Researcher: An arginine ringed by light-chain side chains sits on a helix of our target, a VapC45 PIN like domain-containing protein from Pseudomonadota.

The target sequence: MNFLIDNNLPPAIVRALNELTKCEGHSVVSLRERFPANAADIDWVTHLKKEGGWAVVSQDKFSKGDAERFAFRECGLPIFCLARQWWQMNYWNKAENLVRWWPSITEQALLVKGGAAFRVPWRFSATGKFQQLKI

The starting antibody Fv: VH: QVQLVQSGAEVKKPGSSVKVSCKASGGTFSDNAYSWVRQAPGQGLEYLGWIFTYYGSTKYNEKFKGRVTITADKSTSTAYMELSSLRSEDTAVYYCAREDGDDYDGFDLAYWGQGTMVTVSS VL: DVVMTQSPLSLPVTLGQPASISCRSSQSVEEYLGETYLYWFQQRPGQSPRRLIYKVSNRASGVPDRFSGSGSGTDFTLKISRVEAEDVGVYYCMQEHKMLGTFGQGTKLEIK

Modeller: That arginine is R84. Numbering is sequential along each chain, and residues without a chain label belong to the target. All structures and binding effects here are computed, not measured.

Researcher: Heavy-chain F107 rests on Q85, and light-chain Y37 lies against and hydrogen-bonds to R84. Summarise the consequence of heavy-chain F107I with light-chain Y37W.

Modeller: Reduced predicted binding, so the start remains the incumbent, our best design so far. No reliable pose emerges, and neither swap can be blamed alone.

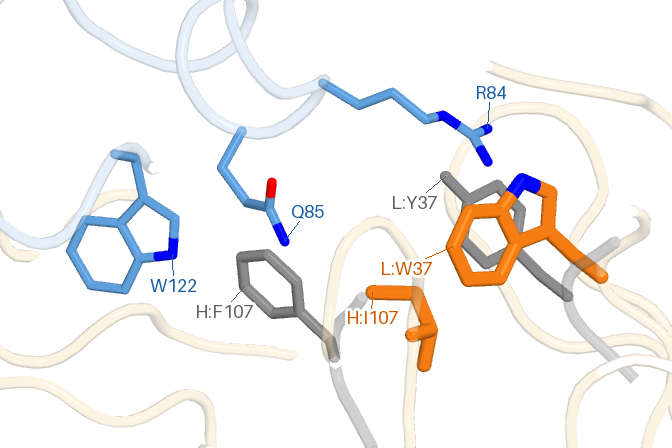
Light-chain Y37W and heavy-chain F107I, with old side chains gray, new ones orange, and target R84, Q85 and W122 blue. Dashes in these pictures mark polar contacts in a single prediction; the text counts only contacts that most of the models share.

Researcher: Light-chain E96 forms a salt bridge with R84. Is binding impaired by light-chain E96Y?

Modeller: Yes, severely in the prediction. The pose is uncertain, but neutral tyrosine cannot replace that charge pairing, which probably anchors R84.

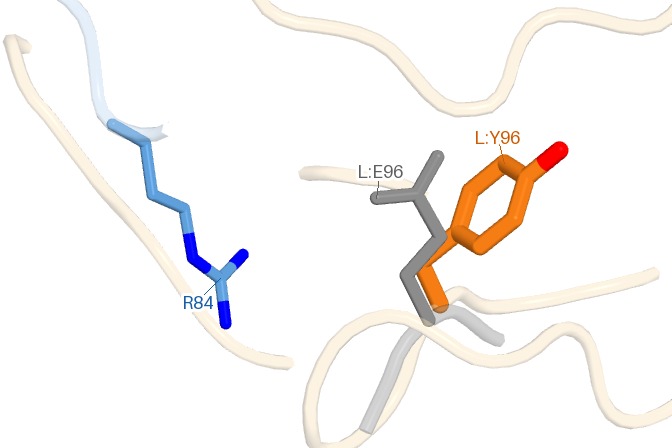
Light-chain E96Y beside target R84.

Researcher: Heavy-chain G101 hydrogen-bonds to R123 through its backbone. Does G101E there make the binder stickier?

Modeller: Yes, predicted stickier, and this becomes the incumbent. Glutamate keeps the backbone bond and settles against R123, plausibly adding surface and complementary charge. Elsewhere, R100 gains a salt bridge to heavy-chain D31 but loses its hydrogen bond to heavy-chain Y54.

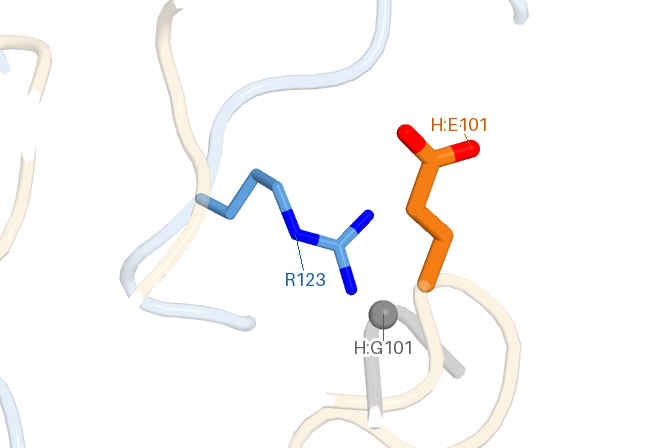
Heavy-chain G101E beside target R123.

Researcher: Heavy-chain Y55 covers target M89, N93, E96 and N97, hydrogen-bonding to N97. Does heavy-chain Y55S tighten or loosen the modelled complex?

Modeller: It loosens it greatly, leaving no dependable pose. Serine is probably too small to cover that patch.

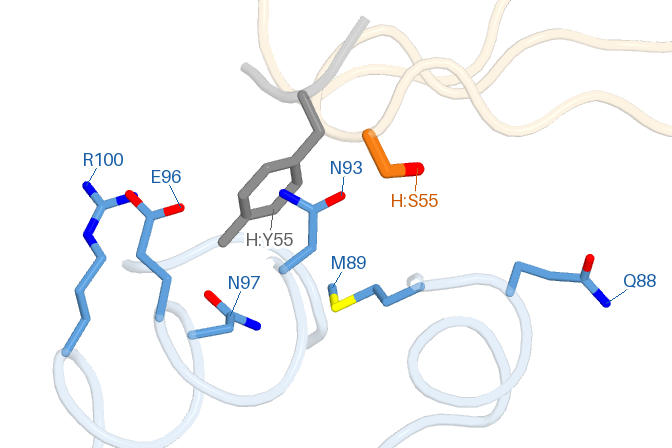
Heavy-chain Y55S among target M89, N93, E96 and N97.

Researcher: Heavy-chain N32 only grazes R123. Is N32Y there predicted to improve on the incumbent?

Modeller: No, roughly equal, so it isn't kept. The ring leans on R123, but heavy-chain E101 stops doing so and heavy-chain D31 loses its bridge to R100, perhaps cancelling the gain.

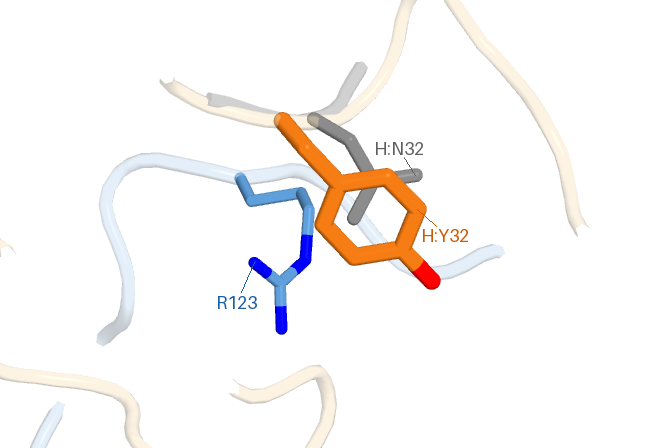
Heavy-chain N32Y beside target R123.

Researcher: Back at heavy-chain Y55, with its hydrogen bond to N97, what is the consequence of Y55F?

Modeller: Enhanced predicted binding, giving a new incumbent. Phenylalanine covers the same residues without that bond, suggesting the ring matters more than the hydroxyl. Light-chain E35 also gains a salt bridge to R119.

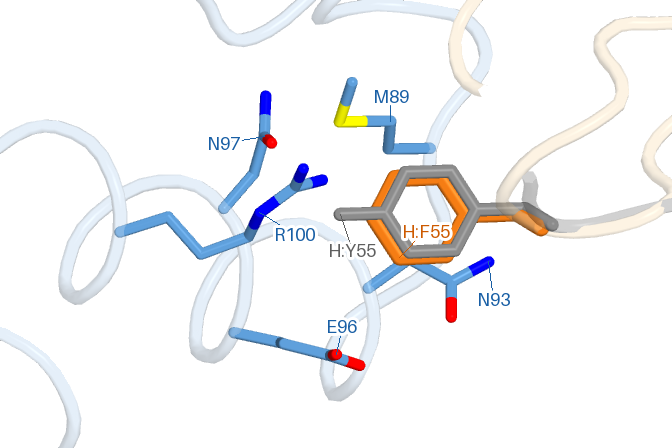
Heavy-chain Y55F among target M89, N93, E96 and N97.

Researcher: Heavy-chain E99 and D105 form salt bridges with R123 and R119, respectively. Do heavy-chain E99Q and D105W together impair binding?

Modeller: Yes, predicted binding falls sharply, with no trustworthy pose. Removing both charges is a likely cause, though tryptophan's bulk may contribute.

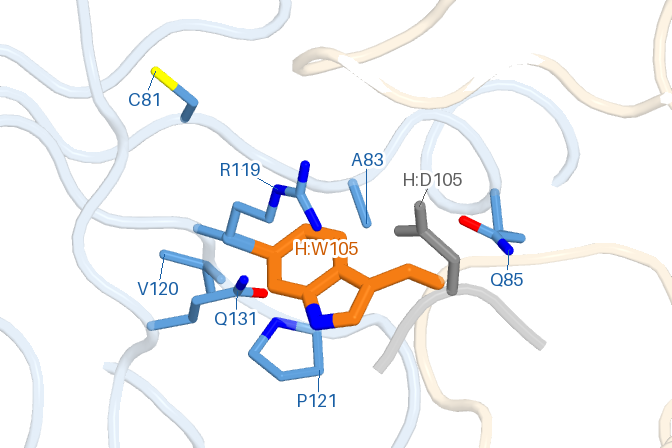
Heavy-chain D105W near target A83, Q85, R119 and P121.

Researcher: Heavy-chain F52 touches W122 and R123. Light-chain Y32 contacts A83 and R84 and hydrogen-bonds to the Q59 and L82 backbones. Is a design with heavy-chain F52M and light-chain Y32F stickier?

Modeller: No, about equally sticky in the model, and the incumbent stays. Methionine meets Q85 and W122, while phenylalanine contacts K61, A83 and R84 without the backbone bonds. The swaps could be neutral or offset each other.

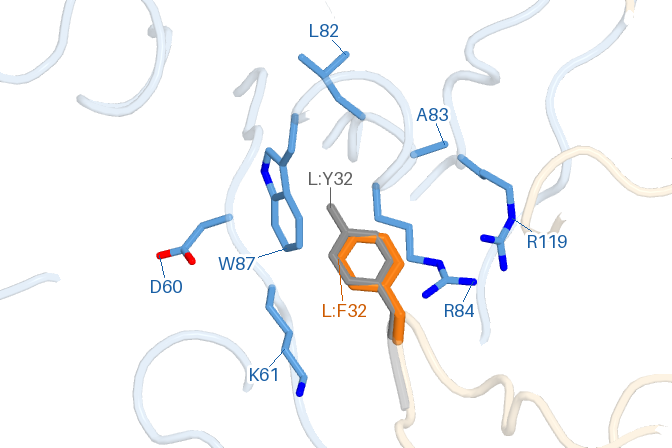
Light-chain Y32F near target K61, L82, A83 and R84.

Researcher: Light-chain E35 pairs with R119. Does light-chain E35D, together with heavy-chain F52M, tighten or loosen the modelled complex?

Modeller: It tightens it, and both swaps carry forward. The shorter aspartate keeps the bridge, methionine again meets Q85 and W122, and heavy-chain F55 reaches W122. The fit may be better, but neither swap is isolated.

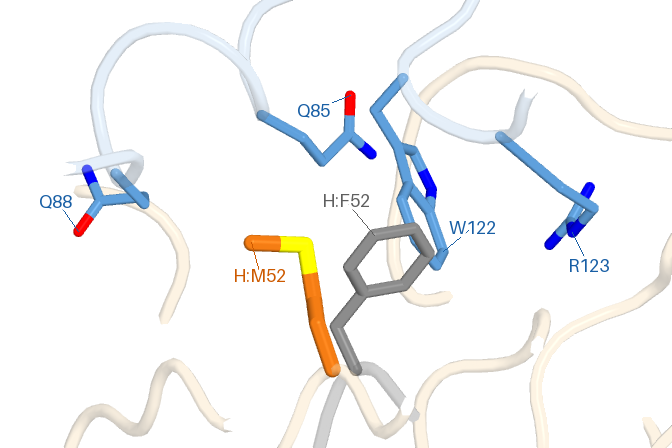
Heavy-chain F52M near target Q85, W122 and R123.

Researcher: Heavy-chain E99 pairs with R123, and heavy-chain F107 touches Q85. Are E99A and F107Y at those positions a predicted improvement?

Modeller: No, a step backward. Tyrosine still touches Q85, but alanine makes no lasting contact. I suspect the missing salt bridge, although the added hydroxyl may also cost something.

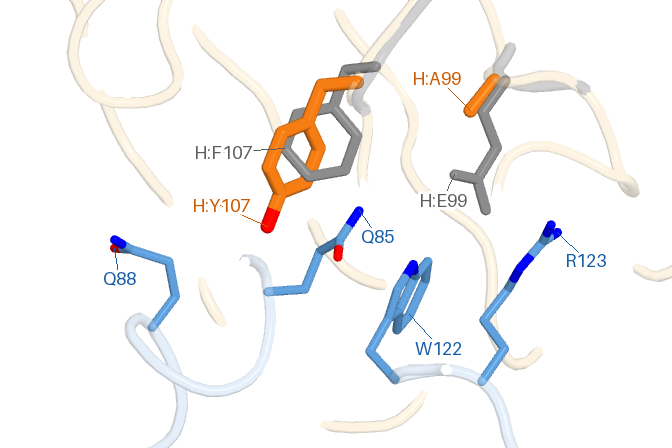
Heavy-chain F107Y and E99A near target Q85, W122 and R123.

Researcher: Light-chain E30 now only brushes R84. Summarise the effect of E30D there.

Modeller: Essentially unaltered predicted binding, so it isn't adopted. Aspartate has no stable contact, and neighbouring contacts shuffle. There was probably little to lose.

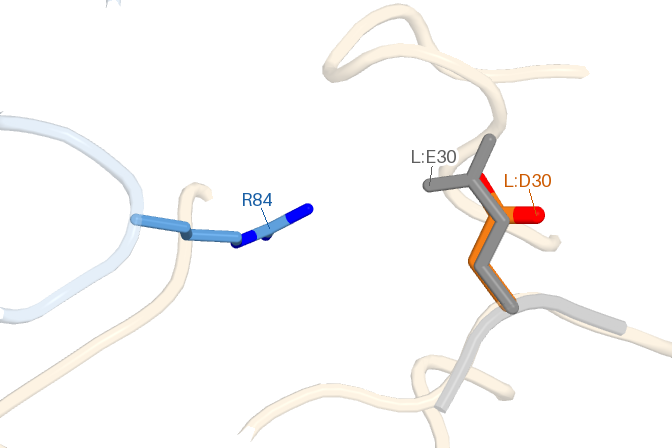
Light-chain E30D near target R84.

Researcher: Heavy-chain D105 bridges R84 and R119, while light-chain L33 nestles against F62, C81, R119 and L133. Is binding impaired by heavy-chain D105L with light-chain L33Y?

Modeller: Yes, the model has it impaired. Leucine merely skims R119 and Q131, tyrosine trades R119 for I135, and light-chain Y32 loses its bonds to the target backbone. The lost salt bridges probably matter, but either swap could contribute.

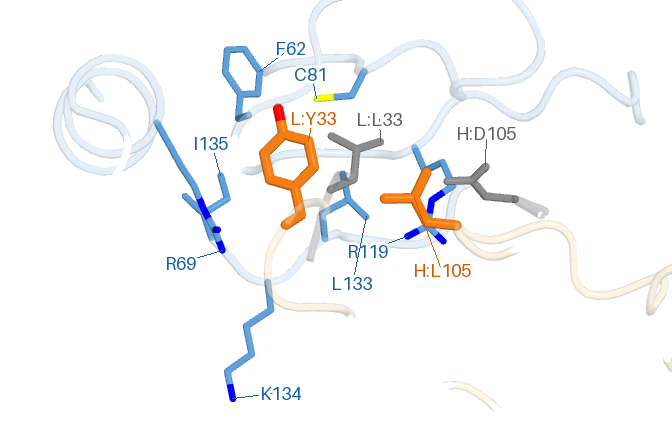
Light-chain L33Y and heavy-chain D105L near target F62, C81, R119 and L133.

Researcher: Light-chain D35 pairs with R119. Does D35R there make the binder stickier?

Modeller: No, predicted less sticky. The new arginine hydrogen-bonds to Q131 but lies against R119, likely turning attraction into repulsion.

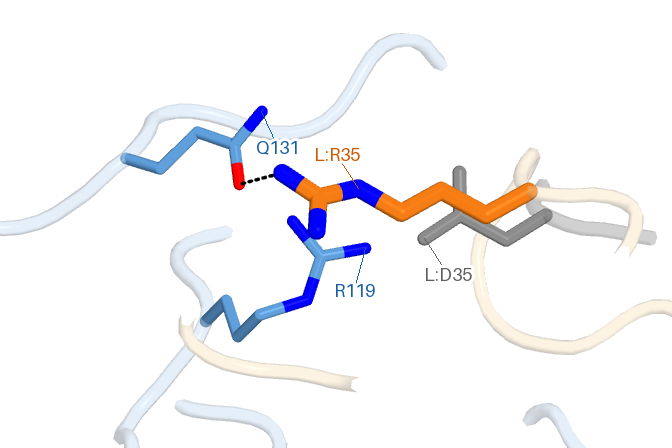
Light-chain D35R beside target R119 and Q131.

Researcher: Heavy-chain S57 scarcely reaches Q88 and N93. Does S57H there tighten or loosen the modelled complex?

Modeller: It loosens it. Histidine contacts Q88, M89 and N90 and hydrogen-bonds to N93 and the Q88 backbone. However, heavy-chain M52 leaves Q85 and heavy-chain Y54 loses its regained bond to R100. The added bulk may displace neighbours, though the contacts don't clearly explain the result.

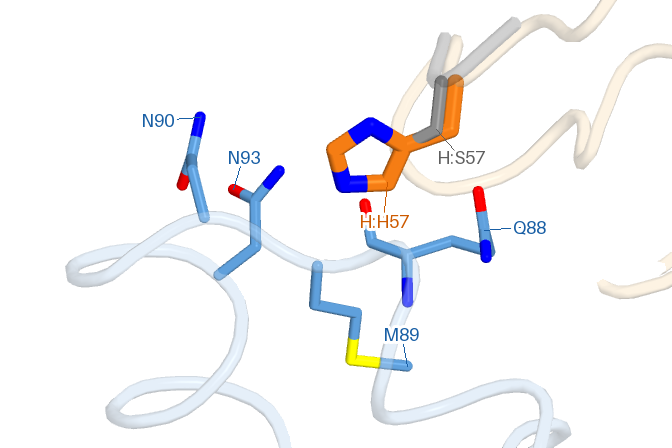
Heavy-chain S57H near target Q88, M89, N90 and N93.

Researcher: Heavy-chain N32 grazes W122 and R123, and light-chain M99 lies across R84, Q85 and Q88. Is heavy-chain N32Y with light-chain M99L predicted to beat the incumbent?

Modeller: Yes, an improvement, and both are kept. Tyrosine rests on R123, leucine retains methionine's partners, and heavy-chain E99 gains a hydrogen bond to W122. Less flexible leucine may suit this helix. The tyrosine alone made little difference, but in an earlier incumbent, so credit remains uncertain.

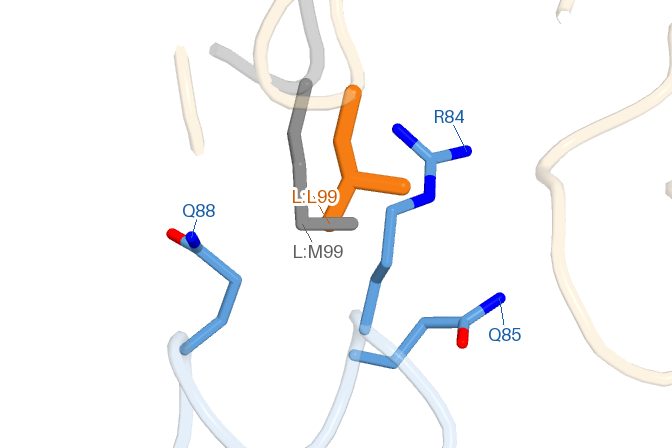
Light-chain M99L beside target R84, Q85 and Q88.

Researcher: Heavy-chain F55 covers M89, N93, N97 and W122, and heavy-chain F107 touches Q85 and W122. Summarise the consequence of heavy-chain F55Q plus F107Y.

Modeller: Greatly reduced predicted binding. Glutamine hydrogen-bonds to target E96 and the N93 backbone but abandons M89 and W122, while tyrosine holds no steady contact. Lost hydrophobic packing at either position could explain it.

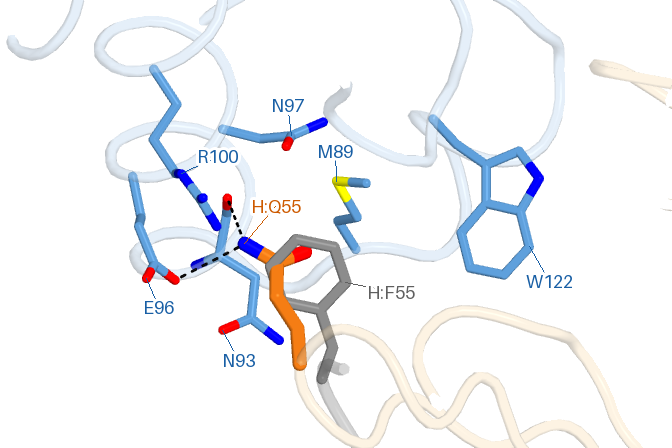
Heavy-chain F55Q near target M89, N93, E96 and W122.

Researcher: Which design ranks best overall?

Modeller: The one carrying heavy-chain N32Y, F52M, Y55F and G101E with light-chain E35D and M99L. Its predicted binding is far better than the start's, and its interface is modelled with confidence.

Its sequence: VH: QVQLVQSGAEVKKPGSSVKVSCKASGGTFSDYAYSWVRQAPGQGLEYLGWIMTYFGSTKYNEKFKGRVTITADKSTSTAYMELSSLRSEDTAVYYCAREDEDDYDGFDLAYWGQGTMVTVSS VL: DVVMTQSPLSLPVTLGQPASISCRSSQSVEEYLGDTYLYWFQQRPGQSPRRLIYKVSNRASGVPDRFSGSGSGTDFTLKISRVEAEDVGVYYCMQEHKLLGTFGQGTKLEIK

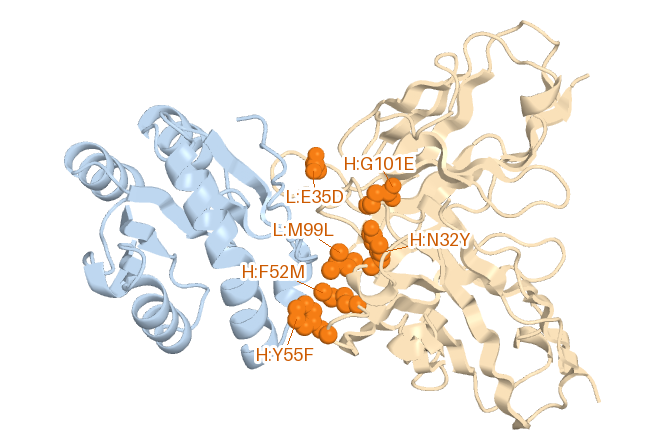
The final complex, with the target pale blue, the binder pale orange, and side chains that differ from the start as orange spheres.

Researcher: What does this target want from a binder?

Modeller: The predictions favor acidic side chains facing its arginines: light-chain E96 at R84, light-chain D35 at R119, heavy-chain D105 between those two, and heavy-chain E99 and E101 at R123.

They also favor hydrophobic cover over the helical surface and W122, with an aromatic ring at heavy-chain 55, preferably phenylalanine, accompanied by heavy-chain M52 and F107 and light-chain L99. The best design also keeps light-chain L33 against F62, C81 and L133, and hydrogen bonds from light-chain Y32 and heavy-chain Y54.

They disfavor removing the central salt bridges, placing positive charge at light-chain 35, using small or polar replacements for the ring at heavy-chain 55, and putting histidine at heavy-chain 57, despite its extra contacts. Designs replacing heavy-chain F107 also rank lower, though always alongside another swap.